Side-chain edits to a minibinder against a Sphingomonas heptose phosphatase

The binder covers a surface of Sphingomonas D,D-heptose 1,7-bisphosphate phosphatase built mostly from loops and helices. The loops present proline, valine and leucine side chains, a neighboring helix adds leucines and alanines, and aspartates, a glutamate and arginines lie among and around them. The binder, 64 residues long, meets this surface with a helix and three strands.

Target sequence: MHRALFLDRDGVLNTDHGYIGSIDRFDVIPGVAEALSRVSSLGYRLIVVTNQSGIARGYFTTEDYDRVTRHMVATFAARGVYFSGIYHCPHHPDGQEPAFAAVCDCRKPLPGMILRACAEHHIDPARSIMVGDRLSDLAAGDAAGVRRCFLIGTSVEPGRQSFRSLAEFVDSAIFATLAAER

Starting binder sequence: RRRELTFFVSIPSDRFERFKRALREEYGDISDEEDDPDSPYDLRVSSRERGGYVYVRVTIRRRR

Folding the sequences together gives this model.
Amino acid sequence: MHRALFLDRDGVLNTDHGYIGSIDRFDVIPGVAEALSRVSSLGYRLIVVTNQSGIARGYFTTEDYDRVTRHMVATFAARGVYFSGIYHCPHHPDGQEPAFAAVCDCRKPLPGMILRACAEHHIDPARSIMVGDRLSDLAAGDAAGVRRCFLIGTSVEPGRQSFRSLAEFVDSAIFATLAAER
Amino acid sequence: RRRELTFFVSIPSDRFERFKRALREEYGDISDEEDDPDSPYDLRVSSRERGGYVYVRVTIRRRR
Repeated sequence: MHRALFLDRDGVLNTDHGYIGSIDRFDVIPGVAEALSRVSSLGYRLIVVTNQSGIARGYFTTEDYDRVTRHMVATFAARGVYFSGIYHCPHHPDGQEPAFAAVCDCRKPLPGMILRACAEHHIDPARSIMVGDRLSDLAAGDAAGVRRCFLIGTSVEPGRQSFRSLAEFVDSAIFATLAAER
Repeated sequence: RRRELTFFVSIPSDRFERFKRALREEYGDISDEEDDPDSPYDLRVSSRERGGYVYVRVTIRRRR
């Protein structure tokens, strides 16, 4: 069984401009690639889990999402960073696209994407970490049995540890302690 | 097209309020009896706490 760092995309890896459906709006946050390289060197699998309701809402297509995703993969690979899995939820019940206007088990805060990644990549969630910029990210991790979940950005969560960025989290004593666990 | 989903999770007791808040933000108010008439969902949550964990049953039903 492996351990993973589960990652939201928007607001964690790239600046959250809202409903990003094109490459020119995908801006990697400074320091993220270096942080992920360090996490990977410690034996963590890197797994992206992202809500992409822009597809259901008709703001961009599945093909647009795929193009942005290929760009993300290539950008990080050029920096020596490789994702073990990338999972997205295209659904929203208020969506205009009939194929995606549905109740699903994958839209965070539901744990479906994390649970699927654990099954497909042989990940122990109890040895894993979730990082996101929204309450729904932390809740999805909690519901999947992830050991610790952390909030990135300026949001305040009572009784929770939060960091300004993924890089700050990875540099923290808290991460060092978790990474030293067997 | 799936109109109703029921699922079960176990959550550490000190995480349960956060989980409920996230559900409300996504699916509207939680109700045992009456729905939010403006919400496209009927969201029901039942739970039992035991041994530092909360065992949660969540039902999400899409309204018309």

Every structure here, and every gain, loss or lack of change in binding, is computed rather than measured. Each variant is made from the best design so far and compared with it. Edits are always to the binder, and residues numbered above 64 belong to the target.

1. Ser13→Arg/Val54→Ala changes a helix residue and a third-strand residue, neither in steady contact with the target. Predicted binding is about the same, and the edits are not kept. The new side chains make no steady contact either, which probably explains the indifference.

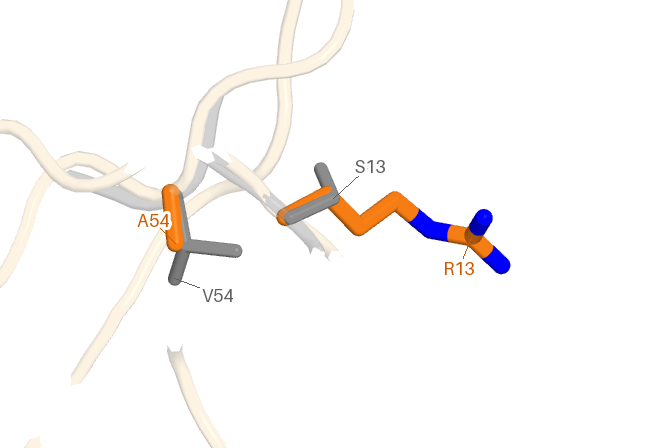
Ser13→Arg/Val54→Ala, with old side chains gray and new ones orange; target residues, blue in close-ups, are here too distant to be drawn. Here and below, any dashes link polar atoms that lie close in one sampled model; the description keeps to bonds found in a majority of the models.

2. Phe19→Tyr/Ile60→Pro alters two hydrophobic contacts: Phe19, in the helix, rests on target Ala139 and Ala143, and Ile60, in the third strand, on target Val103 and Leu110. Computed binding goes down sharply, and the pair is dropped. The variant cannot be placed reliably on the target. Proline may disrupt the strand, or the tyrosine hydroxyl may suit the alanines poorly.

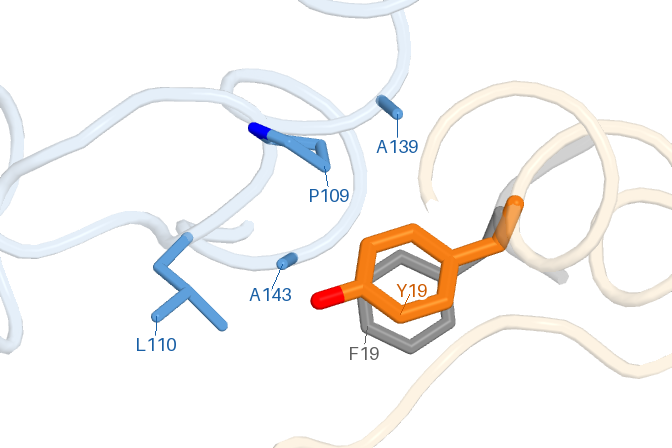
Phe19→Tyr with target Pro109, Leu110, Ala139 and Ala143.

3. Arg1→Met/Arg62→Pro replaces a terminal residue with no steady contact and a third-strand arginine that hydrogen-bonds to the backbone of target Ala101. Predicted affinity is lower, so neither edit stays. Met1 grazes target Ala102, while Pro62 lies against Val103 without the hydrogen bond. Losing that bond, or putting proline in a strand, could account for the decline.

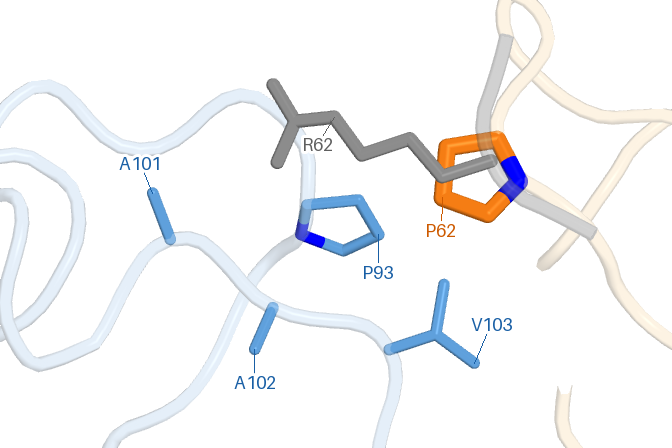
Arg62→Pro with target Pro93, Ala101, Ala102 and Val103.

4. Ser10→Tyr/Glu26→Asp enlarges a first-strand serine that brushes target Asp142 and shortens a helix glutamate that forms a salt bridge with Arg107 and rests on Pro109. The pair is predicted to weaken binding and is set aside. Tyr10 remains peripheral. Asp26 keeps the salt bridge but loses Pro109, suggesting that glutamate's length is useful as well as its charge.

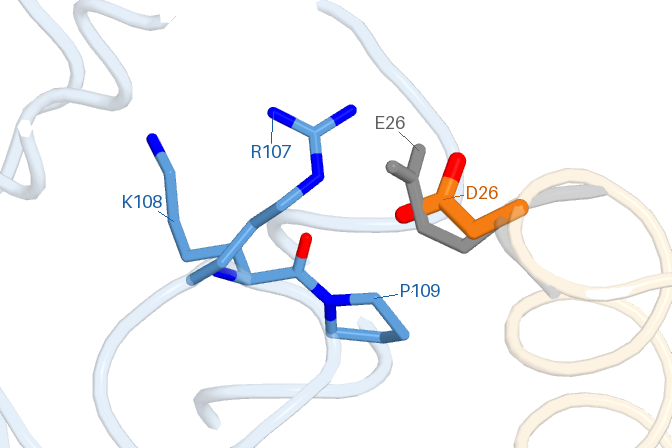
Glu26→Asp with target Arg107, Lys108 and Pro109.

5. Leu5→Val/Arg21→Glu trims a first-strand leucine lying on target Val103 and Asp105, and reverses the charge of a helix arginine that touches Leu135 and pairs with Glu157. Computed binding holds level, and the starting design stays. Val5 adds target Cys104 to the old contacts. Glu21 keeps Leu135 and pairs with target Arg160, so one salt bridge may substitute for another.

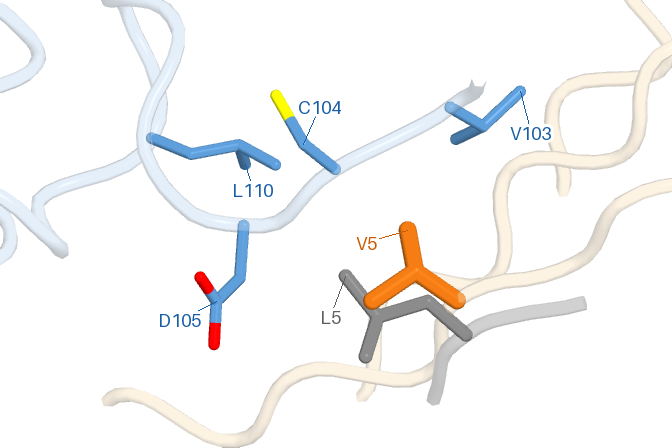
Leu5→Val with target Val103, Cys104, Asp105 and Leu110.

6. Arg15→Leu/Arg21→Val removes two helix arginines, salt-bridged to target Asp142 and Glu157 respectively. Predicted binding is weaker, and the edits are discarded. Leu15 still touches Asp142 and Val21 touches Leu135, but both bridges are gone. Nonpolar contact apparently cannot replace charge pairing along this part of the site.

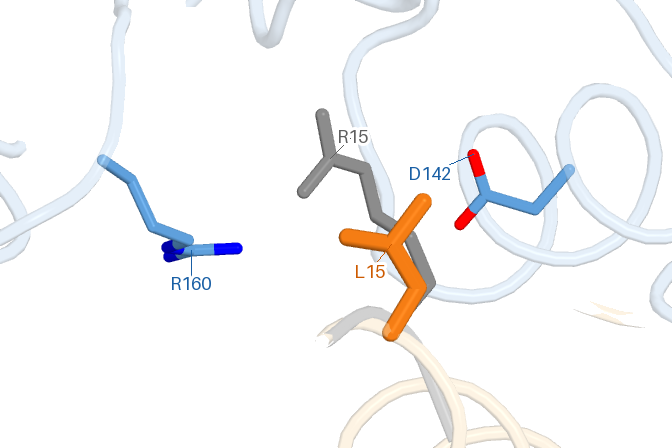
Arg15→Leu with target Asp142 and Arg160.

7. Leu5→Val/Phe7→Val shrinks two first-strand residues, Leu5 on target Val103 and Asp105, and Phe7 on Leu110. Predicted affinity is much higher, and this becomes the best design so far. Val5 adds target Cys104, Val7 touches Asp105 and Leu110, and binder Val9 and Ile11 now reach Pro111 and Ala143 respectively. Valine favors strands, and its small size may let this one settle closer. Since Val5 brought no gain in variant 5, the edit at position 7, or the combination, is the likelier cause.

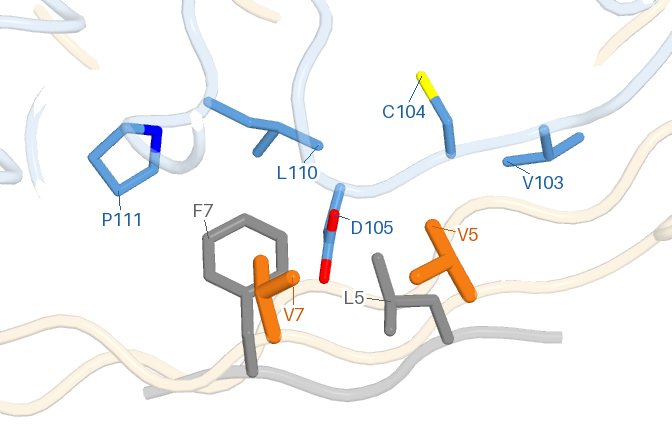
Leu5→Val/Phe7→Val with target Val103, Cys104, Asp105, Leu110 and Pro111.

8. Phe19→Met/Ile60→Trp puts a flexible chain in place of the ring on target Ala139 and Ala143, and a large ring in place of the isoleucine on Val103 and Leu110. Computed binding goes down steeply, and both edits are dropped. Met19 touches target Pro109 and Ala139, and Trp60 adds Cys104, but binder Arg2 loses its backbone hydrogen bond to Val103. Tryptophan's bulk may displace the binder from this loop, though methionine could contribute.

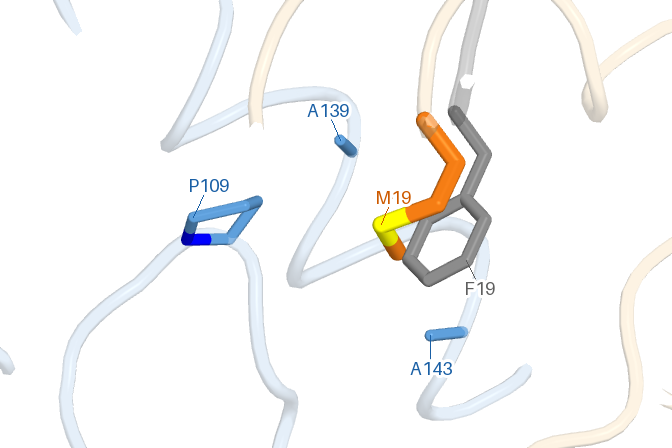
Phe19→Met with target Pro109, Ala139 and Ala143.

9. Ile11→Tyr/Arg15→Glu changes the first-strand contact with target Ala143 and the arginine paired with Asp142. The variant is predicted to impair binding severely and is rejected. Tyr11 touches both residues and hydrogen-bonds to the backbone of target Ala139, which binder Phe19 no longer contacts. Glu15 pairs with target Arg160 but sits near the negative Asp142. Repulsion and crowding are both plausible causes.

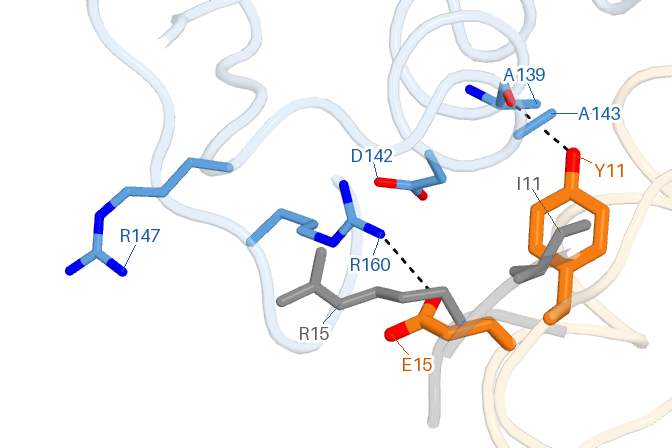
Ile11→Tyr/Arg15→Glu with target Ala139, Asp142, Ala143, Arg147 and Arg160.

10. Glu25→Phe/Ile60→Trp replaces a helix glutamate that skims target Leu135, together with the isoleucine on Val103 and Leu110. Predicted binding is far weaker, and neither edit is kept. Phe25 finds no steady partner. Trp60 reaches target Pro93 and Cys104 but leaves Leu110, and the Arg2 backbone bond is lost again. The shared pattern with variant 8 suggests that tryptophan is too large here.

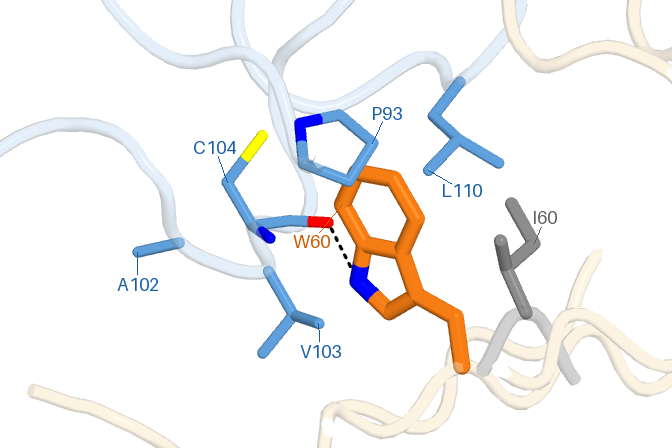
Ile60→Trp with target Pro93, Val103, Cys104 and Leu110.

11. Glu4→Ile/Glu26→Ile makes two glutamates nonpolar: one in the first strand, lightly touching target Val103, and the one that meets Arg107 and Pro109. Computed binding goes down, so the variant is left behind. Ile4 stays marginal, and Ile26 lies against both former partners without a salt bridge. Read alongside variant 4, this suggests that position 26 needs both charge and reach.

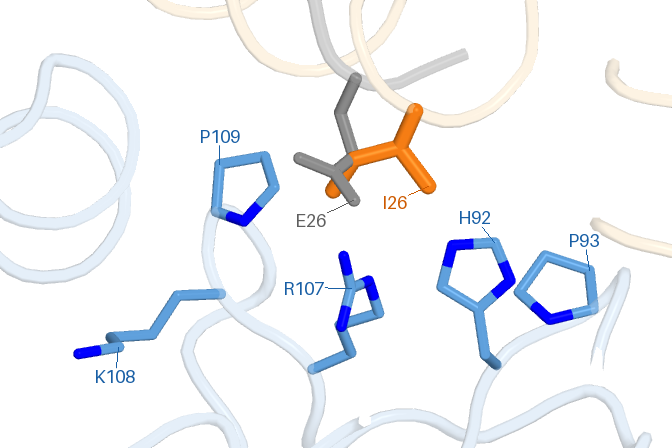
Glu26→Ile with target His92, Pro93, Arg107 and Pro109.

12. Ser10→Lys/Arg21→Glu edits a serine at the fringe of target Asp142 and Ala143 and the arginine paired with Glu157. Predicted affinity is essentially unchanged, and the best design so far stands. Lys10 remains on the fringe, while Glu21 rests on target Leu135 with no salt bridge. The bridge at position 21 therefore looks dispensable, which points toward the loss of Arg15 in variant 6.

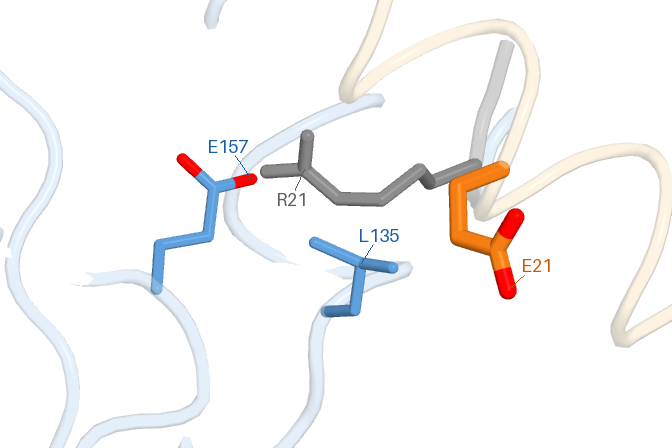
Arg21→Glu with target Leu135 and Glu157.

13. Pro12→Arg/Val56→Ala replaces a proline at the end of the first strand, just brushing target Asp142, and a third-strand valine with no steady contact. The pair is predicted to improve binding, and both edits are carried forward. Arg12 only grazes target Arg147, and binder Ile11 gains contact with Asp142. Removing proline may let the neighboring backbone adjust, but the two edits cannot be separated.

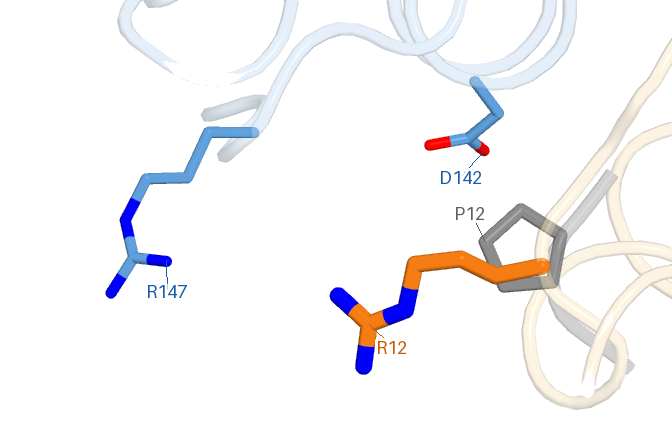
Pro12→Arg with target Asp142 and Arg147.

14. Arg2→Asp/Ile60→Asn changes the loop residue whose backbone bonds to target Val103 and makes the contact with Val103 and Leu110 polar. Predicted affinity is much lower, and the edits are dropped. Asp2 loses the hydrogen bond, Asn60 keeps only Val103, and binder Tyr41 and Arg62 lose their polar links to target Asp94. Either edit could loosen the hold on these loops.

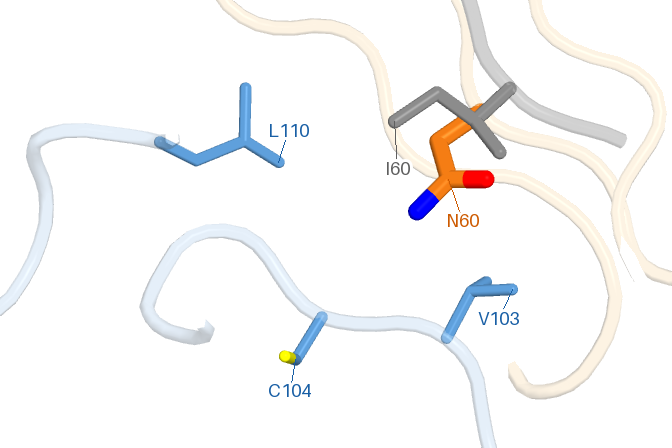
Ile60→Asn with target Val103, Cys104 and Leu110.

15. Asp29→Pro/Asp35→Pro replaces two loop aspartates that have no steady contact with the target. Computed binding goes up, making this the best design so far. Neither proline contacts the target steadily, although binder Arg62 gains a hydrogen bond to the backbone of target Pro93. The contacts explain little here; stiffer loops or the removal of negative charge might help.

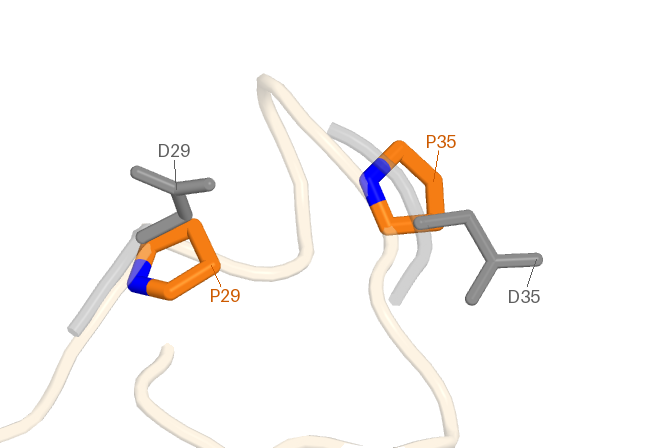
Asp29→Pro/Asp35→Pro, with no target residue near enough to be drawn.

16. Arg2→Met/Val7→Tyr edits the residue backbone-bonded to target Val103 and puts a ring where valine meets Asp105 and Leu110. This is predicted to weaken binding greatly and is not kept. Met2 preserves the backbone bond. Tyr7 touches target Asp105 and Pro111, but both it and binder Ile60 lose Leu110, supporting the idea that an aromatic ring is too bulky at position 7.

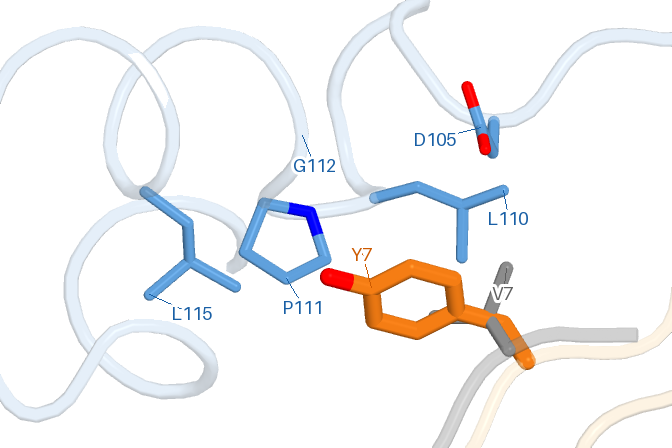
Val7→Tyr with target Asp105, Leu110, Pro111, Gly112 and Leu115.

17. Ser10→Gly/Arg15→Trp changes the serine bordering target Asp142 and Ala143, and the arginine that pairs with Asp142 near Arg148 and Arg160. Predicted binding is much weaker, and the variant is discarded. Trp15 lies against Asp142 and Arg160 but cannot form a salt bridge. That loss probably outweighs any relief from nearby positive charges, and glycine may also destabilize the strand.

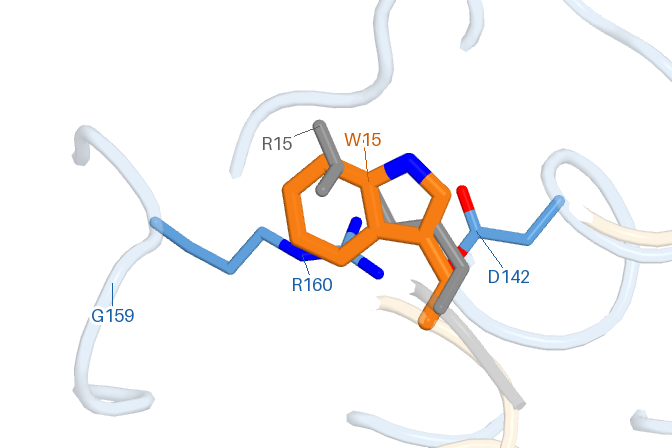
Arg15→Trp with target Asp142, Gly159 and Arg160.

18. Arg3→Asp/Phe19→Val alters a loop residue that skims target Val103 and the ring on Ala139 and Ala143. Computed binding stays about the same, so the edits are not adopted. Asp3 remains marginal, and Val19 touches target Ala139 and Asp142. A ring seems unnecessary at position 19, which makes the Ile60 edits the likelier problem in variants 2 and 8.

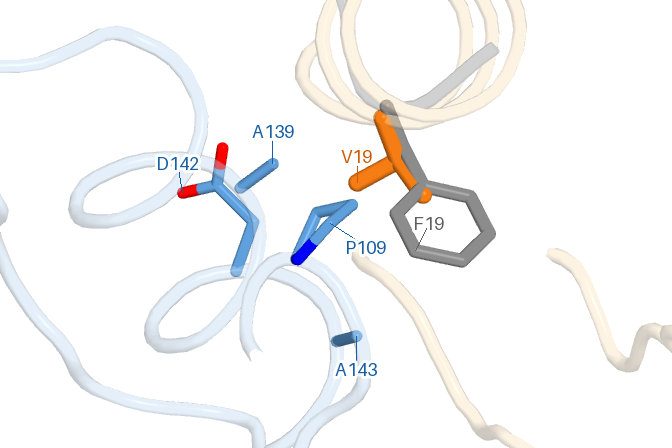
Phe19→Val with target Pro109, Ala139, Asp142 and Ala143.

The best design overall is variant 15, which carries Leu5→Val/Phe7→Val/Pro12→Arg/Asp29→Pro/Asp35→Pro/Val56→Ala. Its predicted binding is far stronger than that of the starting design, and its interface is modelled with confidence.

Final binder sequence: RRREVTVFVSIRSDRFERFKRALREEYGPISDEEPDPDSPYDLRVSSRERGGYVYARVTIRRRR

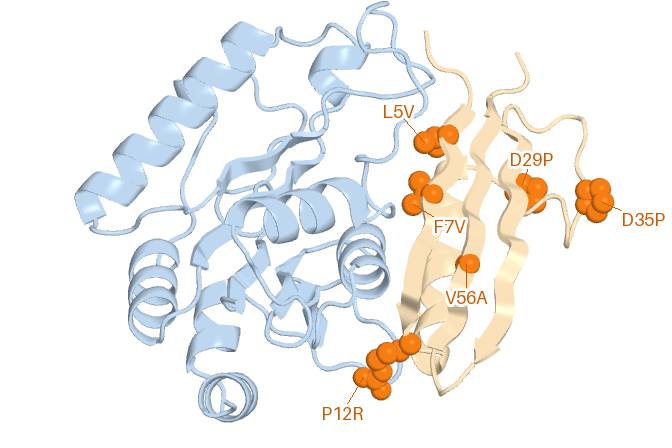
The final complex, with the target pale blue, the binder pale orange and side chains that differ from the start as orange spheres.

Against this target, the predictions favor compact, branched hydrophobic side chains on the binder's strands: valines at 5, 7 and 9 along the target stretch from Val103 to Pro111, Ile11 on Ala143, and Ile60 on Val103 and Leu110. In the helix, they favor Arg15 opposite target Asp142, which binder Arg18 also pairs with, and Glu26 reaching both Arg107 and Pro109. Phenylalanine or valine appears to serve at 19, and either charge at 21. The backbone of Arg2, along with Tyr41 and Arg62, supplies polar links to the target's loops, and the proline pair at 29 and 35 is favored away from the interface.

Because the edits came in pairs, advice on single positions is an inference. With that caution, the predictions argue against aromatic rings at 7, replacing the arginine at 15, a shorter or uncharged residue at 26, tryptophan or asparagine at 60, and proline at strand positions 60 and 62.